Side-chain swaps in a nanobody against a CHC2-type zinc finger protein

The target is a zinc finger CHC2-type domain-containing protein from Alphaproteobacteria, or one domain of it: MTIEALPFRHIQFVAVNAACLSSFSALLASWLPDGHRWGQEWVARNPTRADRHPGSFKINMKTGYWADFATSDRGGDPVSLYAYLNGVSQVQAARDLVETWGMI

The starting binder is a 120-residue nanobody: QLQLVESGGGLVQPGGSLRLSCEASGFTFRISFMGWYRQAPGKQRELVAYILGNDSTDYADSVKGRFTISRDNAKNTVYLQMNSLRPEDTAIYYCAFFYITPDLDGWVYWGKGTPVTVSS

Modelled complex:
Amino acid sequence: MTIEALPFRHIQFVAVNAACLSSFSALLASWLPDGHRWGQEWVARNPTRADRHPGSFKINMKTGYWADFATSDRGGDPVSLYAYLNGVSQVQAARDLVETWGMI
Amino acid sequence: QLQLVESGGGLVQPGGSLRLSCEASGFTFRISFMGWYRQAPGKQRELVAYILGNDSTDYADSVKGRFTISRDNAKNTVYLQMNSLRPEDTAIYYCAFFYITPDLDGWVYWGKGTPVTVSS
């Protein structure tokens, strides 16, 4: 049996995002606990701004696409959402997700 | 501890089909996925197909439309359905387990391989 390192730079982000999507509703309940499921979307307040009412910040749990329709901020995957919510780079978001999320 | 058990290889005529199986055990990584490499004599090992945690898949161009990767999570098993086989598909096929470490490095662990020979 052989273990080798591969240069996965692109595939690593693909792999982390795929893993997040497989359990995304649970992750969103942790990241945005004031939100709720509405169809295939998680609808929540945007915690990065003074958002008093849920409704304009929506995350598609199947695709990972997310948008704040009040600000036009948006992204295409769970890594970008985590980066947005925590104010970190997407590389750091991916590292955080591998380190902390992998317990499920 | 970590084990990949491949099966299903053999000798087949061109145009034939084979189904490879790989049962994985002993893995504890959460951010991981599985796939298949192959190595023909005198050539470098090449990625054939992989299946991610959300069941999305990708294939080498040379096998698209002929090979299908699938997974049975209850059996912790990955399959490679190989149809319309050609002599150039002759190789040792290796089950691969890919995992991502907390420092965002990617690693692959692979088994001993199962030989596939396509000949007339």

The site comprises two helical stretches of the target, one bearing I11, Q12, A15, A18 and A19 and the other A94, R95, V98 and E99, along with both ends of its chain. The binder's CDR1 and CDR2 loops meet the first helix, and CDR1 also reaches the target's C-terminal end. CDR3 spans both helices and then runs beside target residues M1 to L6. Numbering is sequential along each chain and follows no antibody scheme. All structures and outcomes here are computed, and none has been checked by experiment. Each step alters the working design, the best variant up to that point.

The first step is D103Q in CDR3, where the aspartate only grazes target R95. Predicted binding after the swap is reduced. The variant cannot be placed reliably on the target, so its contacts are unknown, but a neutral glutamine may give up a useful attraction to the arginine. D103 stays.

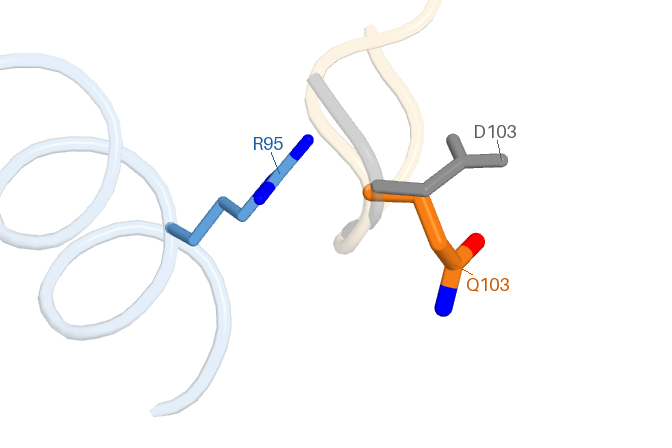
The D103Q swap beside target R95, with the old side chain in gray, the new one in orange and the target in blue. Each close-up shows one of several predicted models, with close polar atoms joined by dashes; the description keeps to bonds found in a majority of the models.

V108G removes a CDR3 side chain that rests against target E4 and L6, at a position whose backbone hydrogen-bonds to that of E4. The variant is computed to perform far worse than the working design and is dropped. No dependable structure results. Glycine probably sacrifices the packing and loosens the backbone pairing as well.

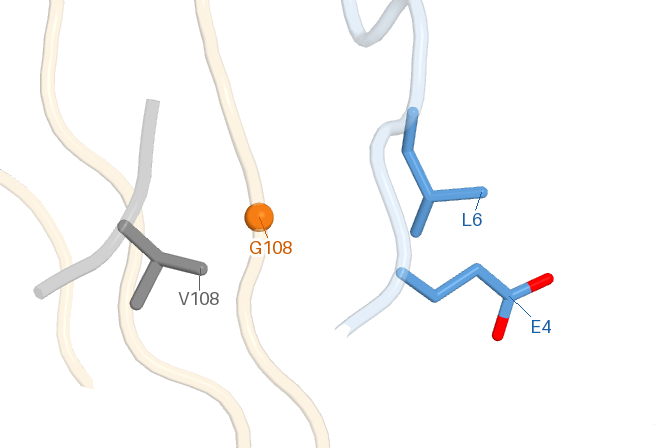
V108G shown with target E4 and L6.

L104A shortens a CDR3 leucine that lies against target Q12, A94 and R95 and hydrogen-bonds to Q12 through its backbone. This form is predicted to grip the target far less tightly. Its placement is uncertain, but alanine is likely too short to bridge the two helices. The leucine is retained.

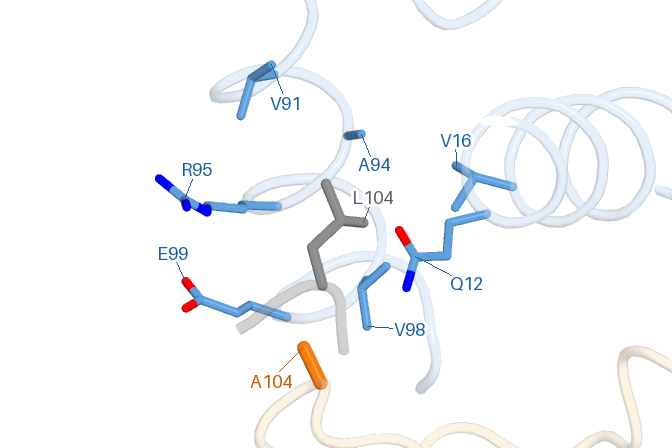
L104A laid onto the earlier design's pose, with target residues including Q12, A94 and R95.

L104K puts a long, positively charged side chain in place of the same bridging leucine. The mutant is expected to bind far less avidly than the working design, and it is set aside with no settled geometry. Lysine's charge may be unwelcome near target R95. Together, the two swaps suggest that this position needs nonpolar bulk.

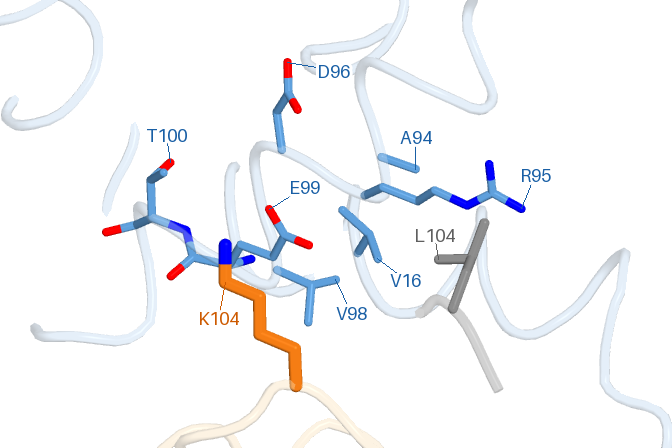
L104K overlaid on the earlier design's pose, among target residues including V16, A94, R95 and V98.

T101V exchanges a hydroxyl for a methyl group on a CDR3 residue that just brushes target V98. Modelled engagement of the target wanes sharply, so threonine stays. There is no trustworthy pose, and so slight an original contact does not explain the loss. The hydroxyl might help hold the loop in shape.

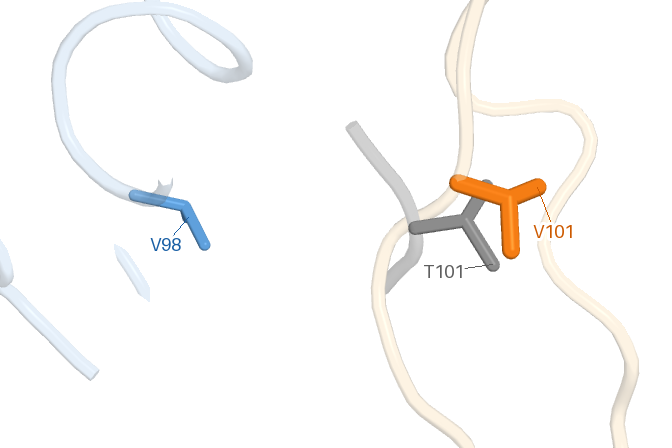
T101V next to target V98.

In CDR1, F33Y adds a hydroxyl to a ring that sits on target I11 and A15. Predicted binding after this swap is greatly reduced, and it is not kept. Although the new contacts cannot be assigned, this nonpolar patch may offer the hydroxyl neither room nor a hydrogen-bond partner.

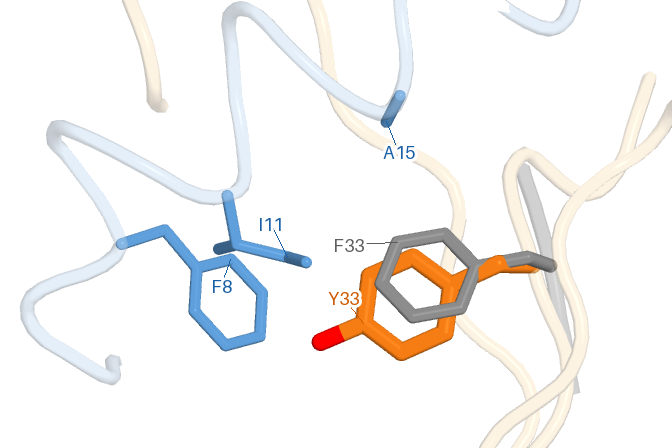
F33Y laid onto the earlier design's pose, with target F8, I11 and A15.

P102E replaces a CDR3 proline that leans on target V98 and E99. In the prediction, the variant performs far worse than the working design, which keeps its proline. The complex is poorly defined. Glutamate plausibly repels target E99 while also freeing a backbone that proline had restrained.

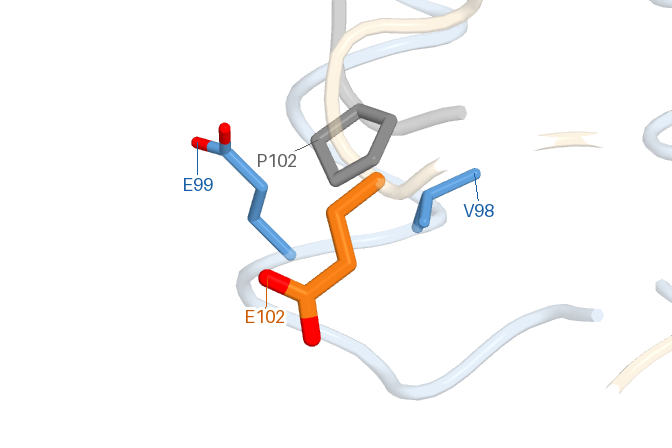
P102E facing target V98 and E99.

G53A adds a methyl group in CDR2, where glycine makes only glancing contact with target A18 and S22. The G53A form is predicted to grip the target more tightly and becomes the working design. The alanine now packs against target A19, while binder Y50 loses its contact with target I11. The methyl probably fills a small gap over the helix and may also steady the loop.

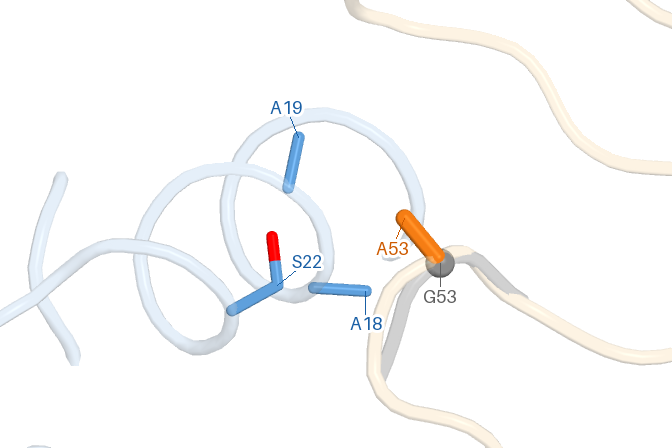
G53A with target A18, A19 and S22.

I100A trims a CDR3 isoleucine that presses against target Q12. By prediction, the mutant should bind far less avidly than the working design, and it is discarded. No clear binding arrangement emerges, but the smaller side chain likely leaves a hollow between the loop and the first helix.

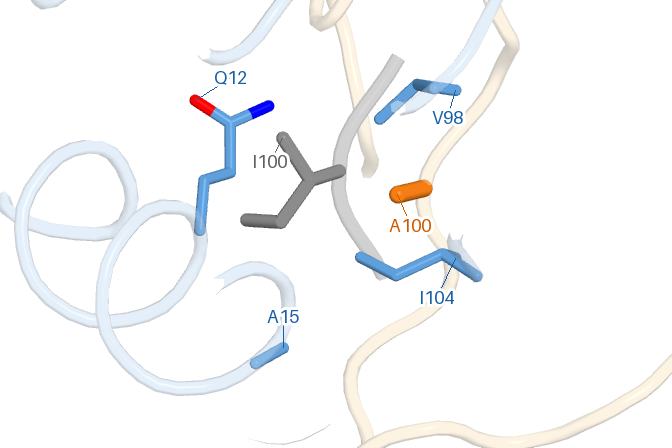
I100A with target Q12, A15, V98 and I104.

T101N introduces an amide at the threonine that lightly touches target V98. Computed engagement falls steeply, and the working design is unchanged. The variant's contacts are unresolved. Since neither valine nor asparagine substitutes, the loop may depend on threonine's combination of a branched shape and a hydroxyl.

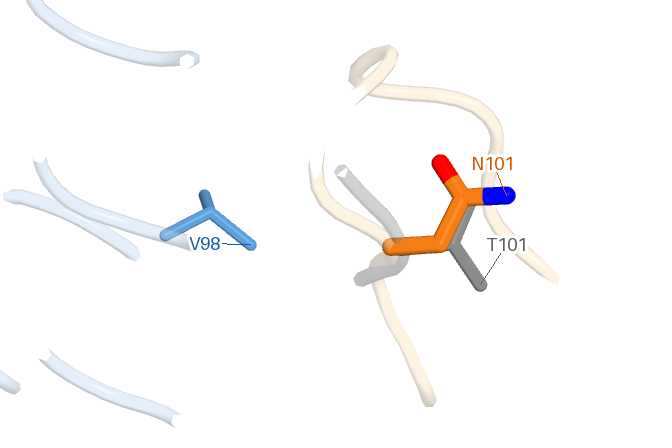
T101N beside target V98.

V108K places lysine where valine pairs with the backbone of target E4 and packs against that residue. Binding after the swap is predicted to be much weaker, so valine remains. No reliable pose shows whether lysine reaches the glutamate. As with glycine, the cost may come from losing a branched side chain that favors an extended backbone.

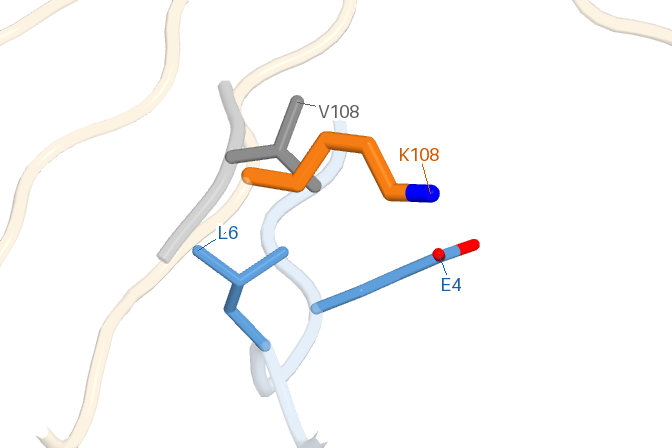
V108K near target E4 and L6.

G106N gives a polar side chain to a CDR3 glycine whose backbone hydrogen-bonds to that of target L6. The variant fares far worse than the working design in the model and is not carried forward. Its position on the target is unclear. Asparagine may disturb the backbone pairing without supplying a useful contact in return.

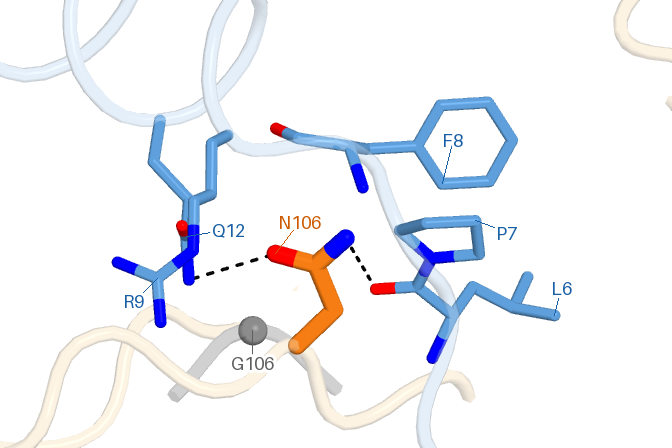
G106N with target L6, P7, F8, R9 and Q12.

I100N swaps the isoleucine lying against target Q12 for a polar residue of broadly similar size. This form is expected to hold the target far less tightly and is dropped. An amide could in principle hydrogen-bond to glutamine, but no credible complex supports that here. Nonpolar packing seems to matter more.

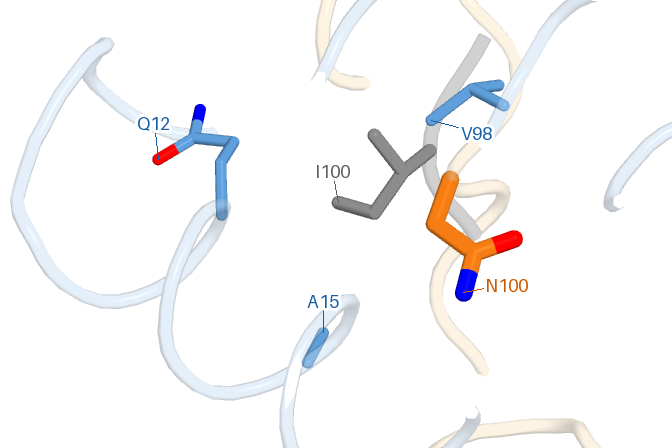
I100N laid onto the earlier design's pose, with target Q12, A15 and V98.

Y109R replaces a CDR3 tyrosine that covers target M1 and I3. The mutant is predicted to bind far less avidly than the working design, so tyrosine stays. The arginine's contacts are uncertain, but a flexible, charged side chain is probably a poor substitute for a ring against two hydrophobic residues.

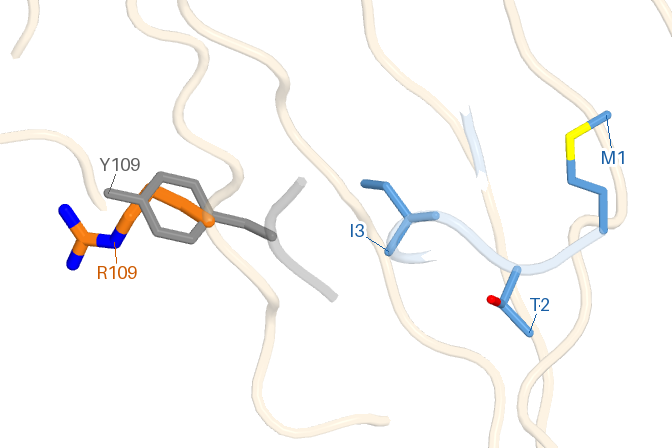
Y109R alongside target M1, T2 and I3.

L52F brings an aromatic ring to a CDR2 position where leucine rests on target A18. Modelled engagement of the target intensifies, and L52F joins G53A in the working design. Phenylalanine keeps the contact with target A18 and extends to I11 and V14. These residues lie on successive turns of one helical face, so the gain likely comes from covering more of a nonpolar strip.

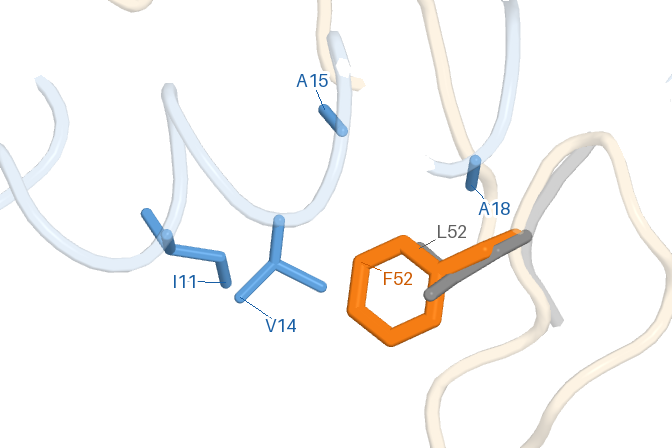
L52F with target I11, V14, A15 and A18.

I100S puts a small, hydroxyl-bearing residue in place of the isoleucine that contacts target Q12. Predicted binding drops greatly after the swap, and isoleucine is retained. Again the binder has no well-defined placement. The losses with alanine, asparagine and serine all point to a need for a sizeable hydrophobic side chain.

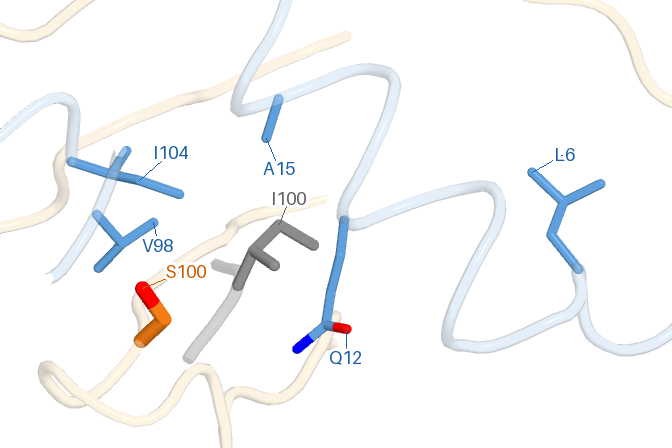
I100S among target residues including Q12, A15 and V98.

T101N is now applied to the design carrying L52F, in which the threonine still only skims target V98. The variant is computed to perform far worse than the working design and is set aside without a dependable structure. The preference for threonine thus survives the change in CDR2, consistent with a role within CDR3 itself.

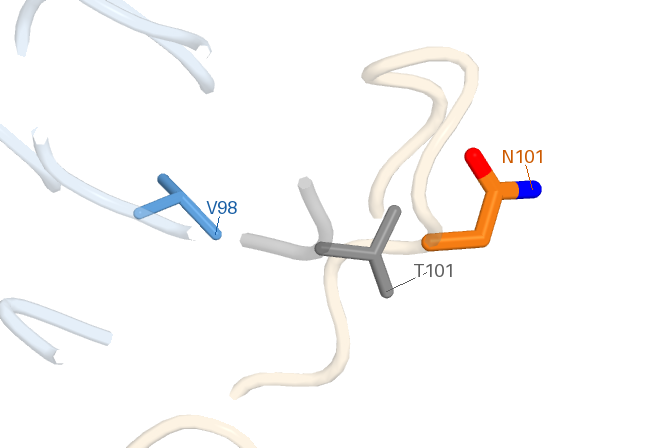
Close-up of T101N and target V98.

G106I installs a branched, nonpolar side chain at the glycine that pairs with the backbone of target L6. The G106I form is predicted to grip the target more tightly and becomes the working design. The binder shifts, and isoleucine packs against target Q12 in place of the old backbone bond. Binder F98 leaves target L6 and binder W107 leaves target I3 and E4, while binder R30 picks up contact with target I104. Unlike asparagine, isoleucine may provide enough nonpolar packing in the shifted pose to repay what is lost.

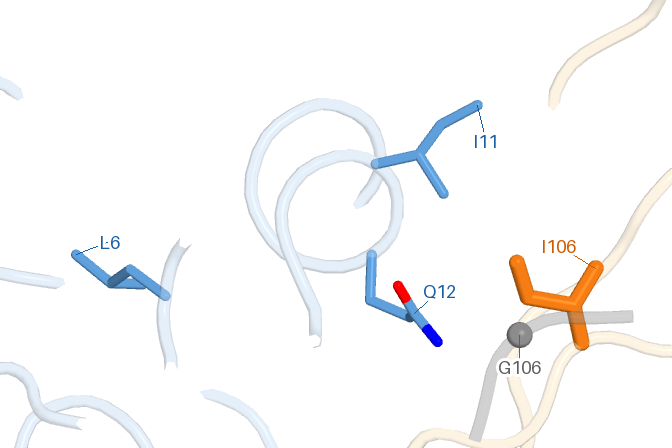
G106I with target L6, I11 and Q12.

F52M substitutes a flexible thioether side chain for the ring that now covers target I11, V14, A15 and A18. The mutant is expected to bind less avidly than the working design, so phenylalanine stays. Methionine reaches the same residues, but the pose moves. Binder Y99 gains contact with target M103 as binder F29 loses it, and binder R30 loses both its packing on target W101 and its hydrogen bond to that residue's backbone. A rigid, flat ring may seat the binder better than either methionine or leucine.

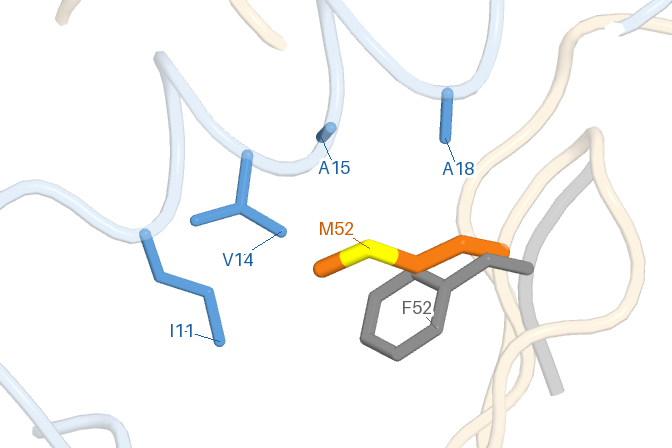
F52M with target I11, V14, A15 and A18.

The best design overall carries L52F, G53A and G106I, and its confidently modelled interface is predicted to be far better than that of the start: QLQLVESGGGLVQPGGSLRLSCEASGFTFRISFMGWYRQAPGKQRELVAYIFANDSTDYADSVKGRFTISRDNAKNTVYLQMNSLRPEDTAIYYCAFFYITPDLDIWVYWGKGTPVTVSS

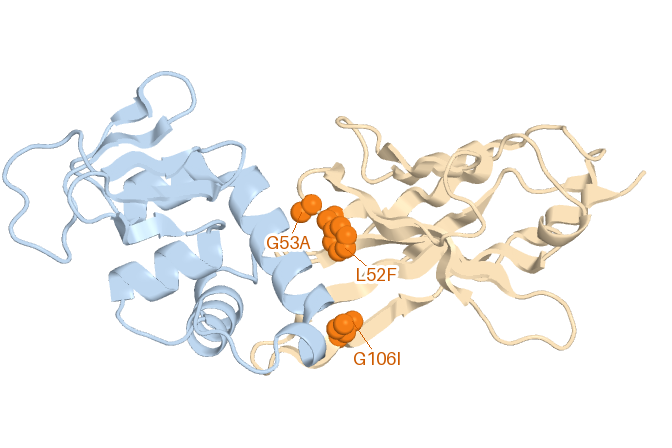
The whole final complex, with the target in pale blue, the binder in pale orange and the side chains changed by L52F, G53A and G106I as orange spheres.

The predictions favor a binder that covers the target's first helix with closely fitted nonpolar side chains. Phenylalanine at binder position 52 spans target I11, V14, A15 and A18, alanine at 53 meets target A19, and phenylalanine at 33 rests on target I11 and A15. Isoleucines at binder positions 100 and 106 both pack against target Q12. Binder I31, I100 and L104 link the two helices with hydrophobic bulk, and binder P102 sits on target V98 and E99. Binder T28, F29 and R30 hold the target's C-terminal end through packing and hydrogen bonds to its backbone, although no swap tests them or binder I31.

The predictions also favor keeping binder T101 and D103, despite their marginal contacts. They disfavor small or polar residues at binder position 100, alanine or lysine at 104, glutamate at 102, asparagine at 106, tyrosine at 33 and methionine at 52. Binder V108 and Y109 matter while CDR3 lies along the target's N-terminus, but those contacts are absent from the final model, so their importance there is uncertain. Across the site, the modelled gains come from added nonpolar packing on the first helix, and replacing a packed hydrophobic side chain with a smaller, polar or charged one is the change to avoid.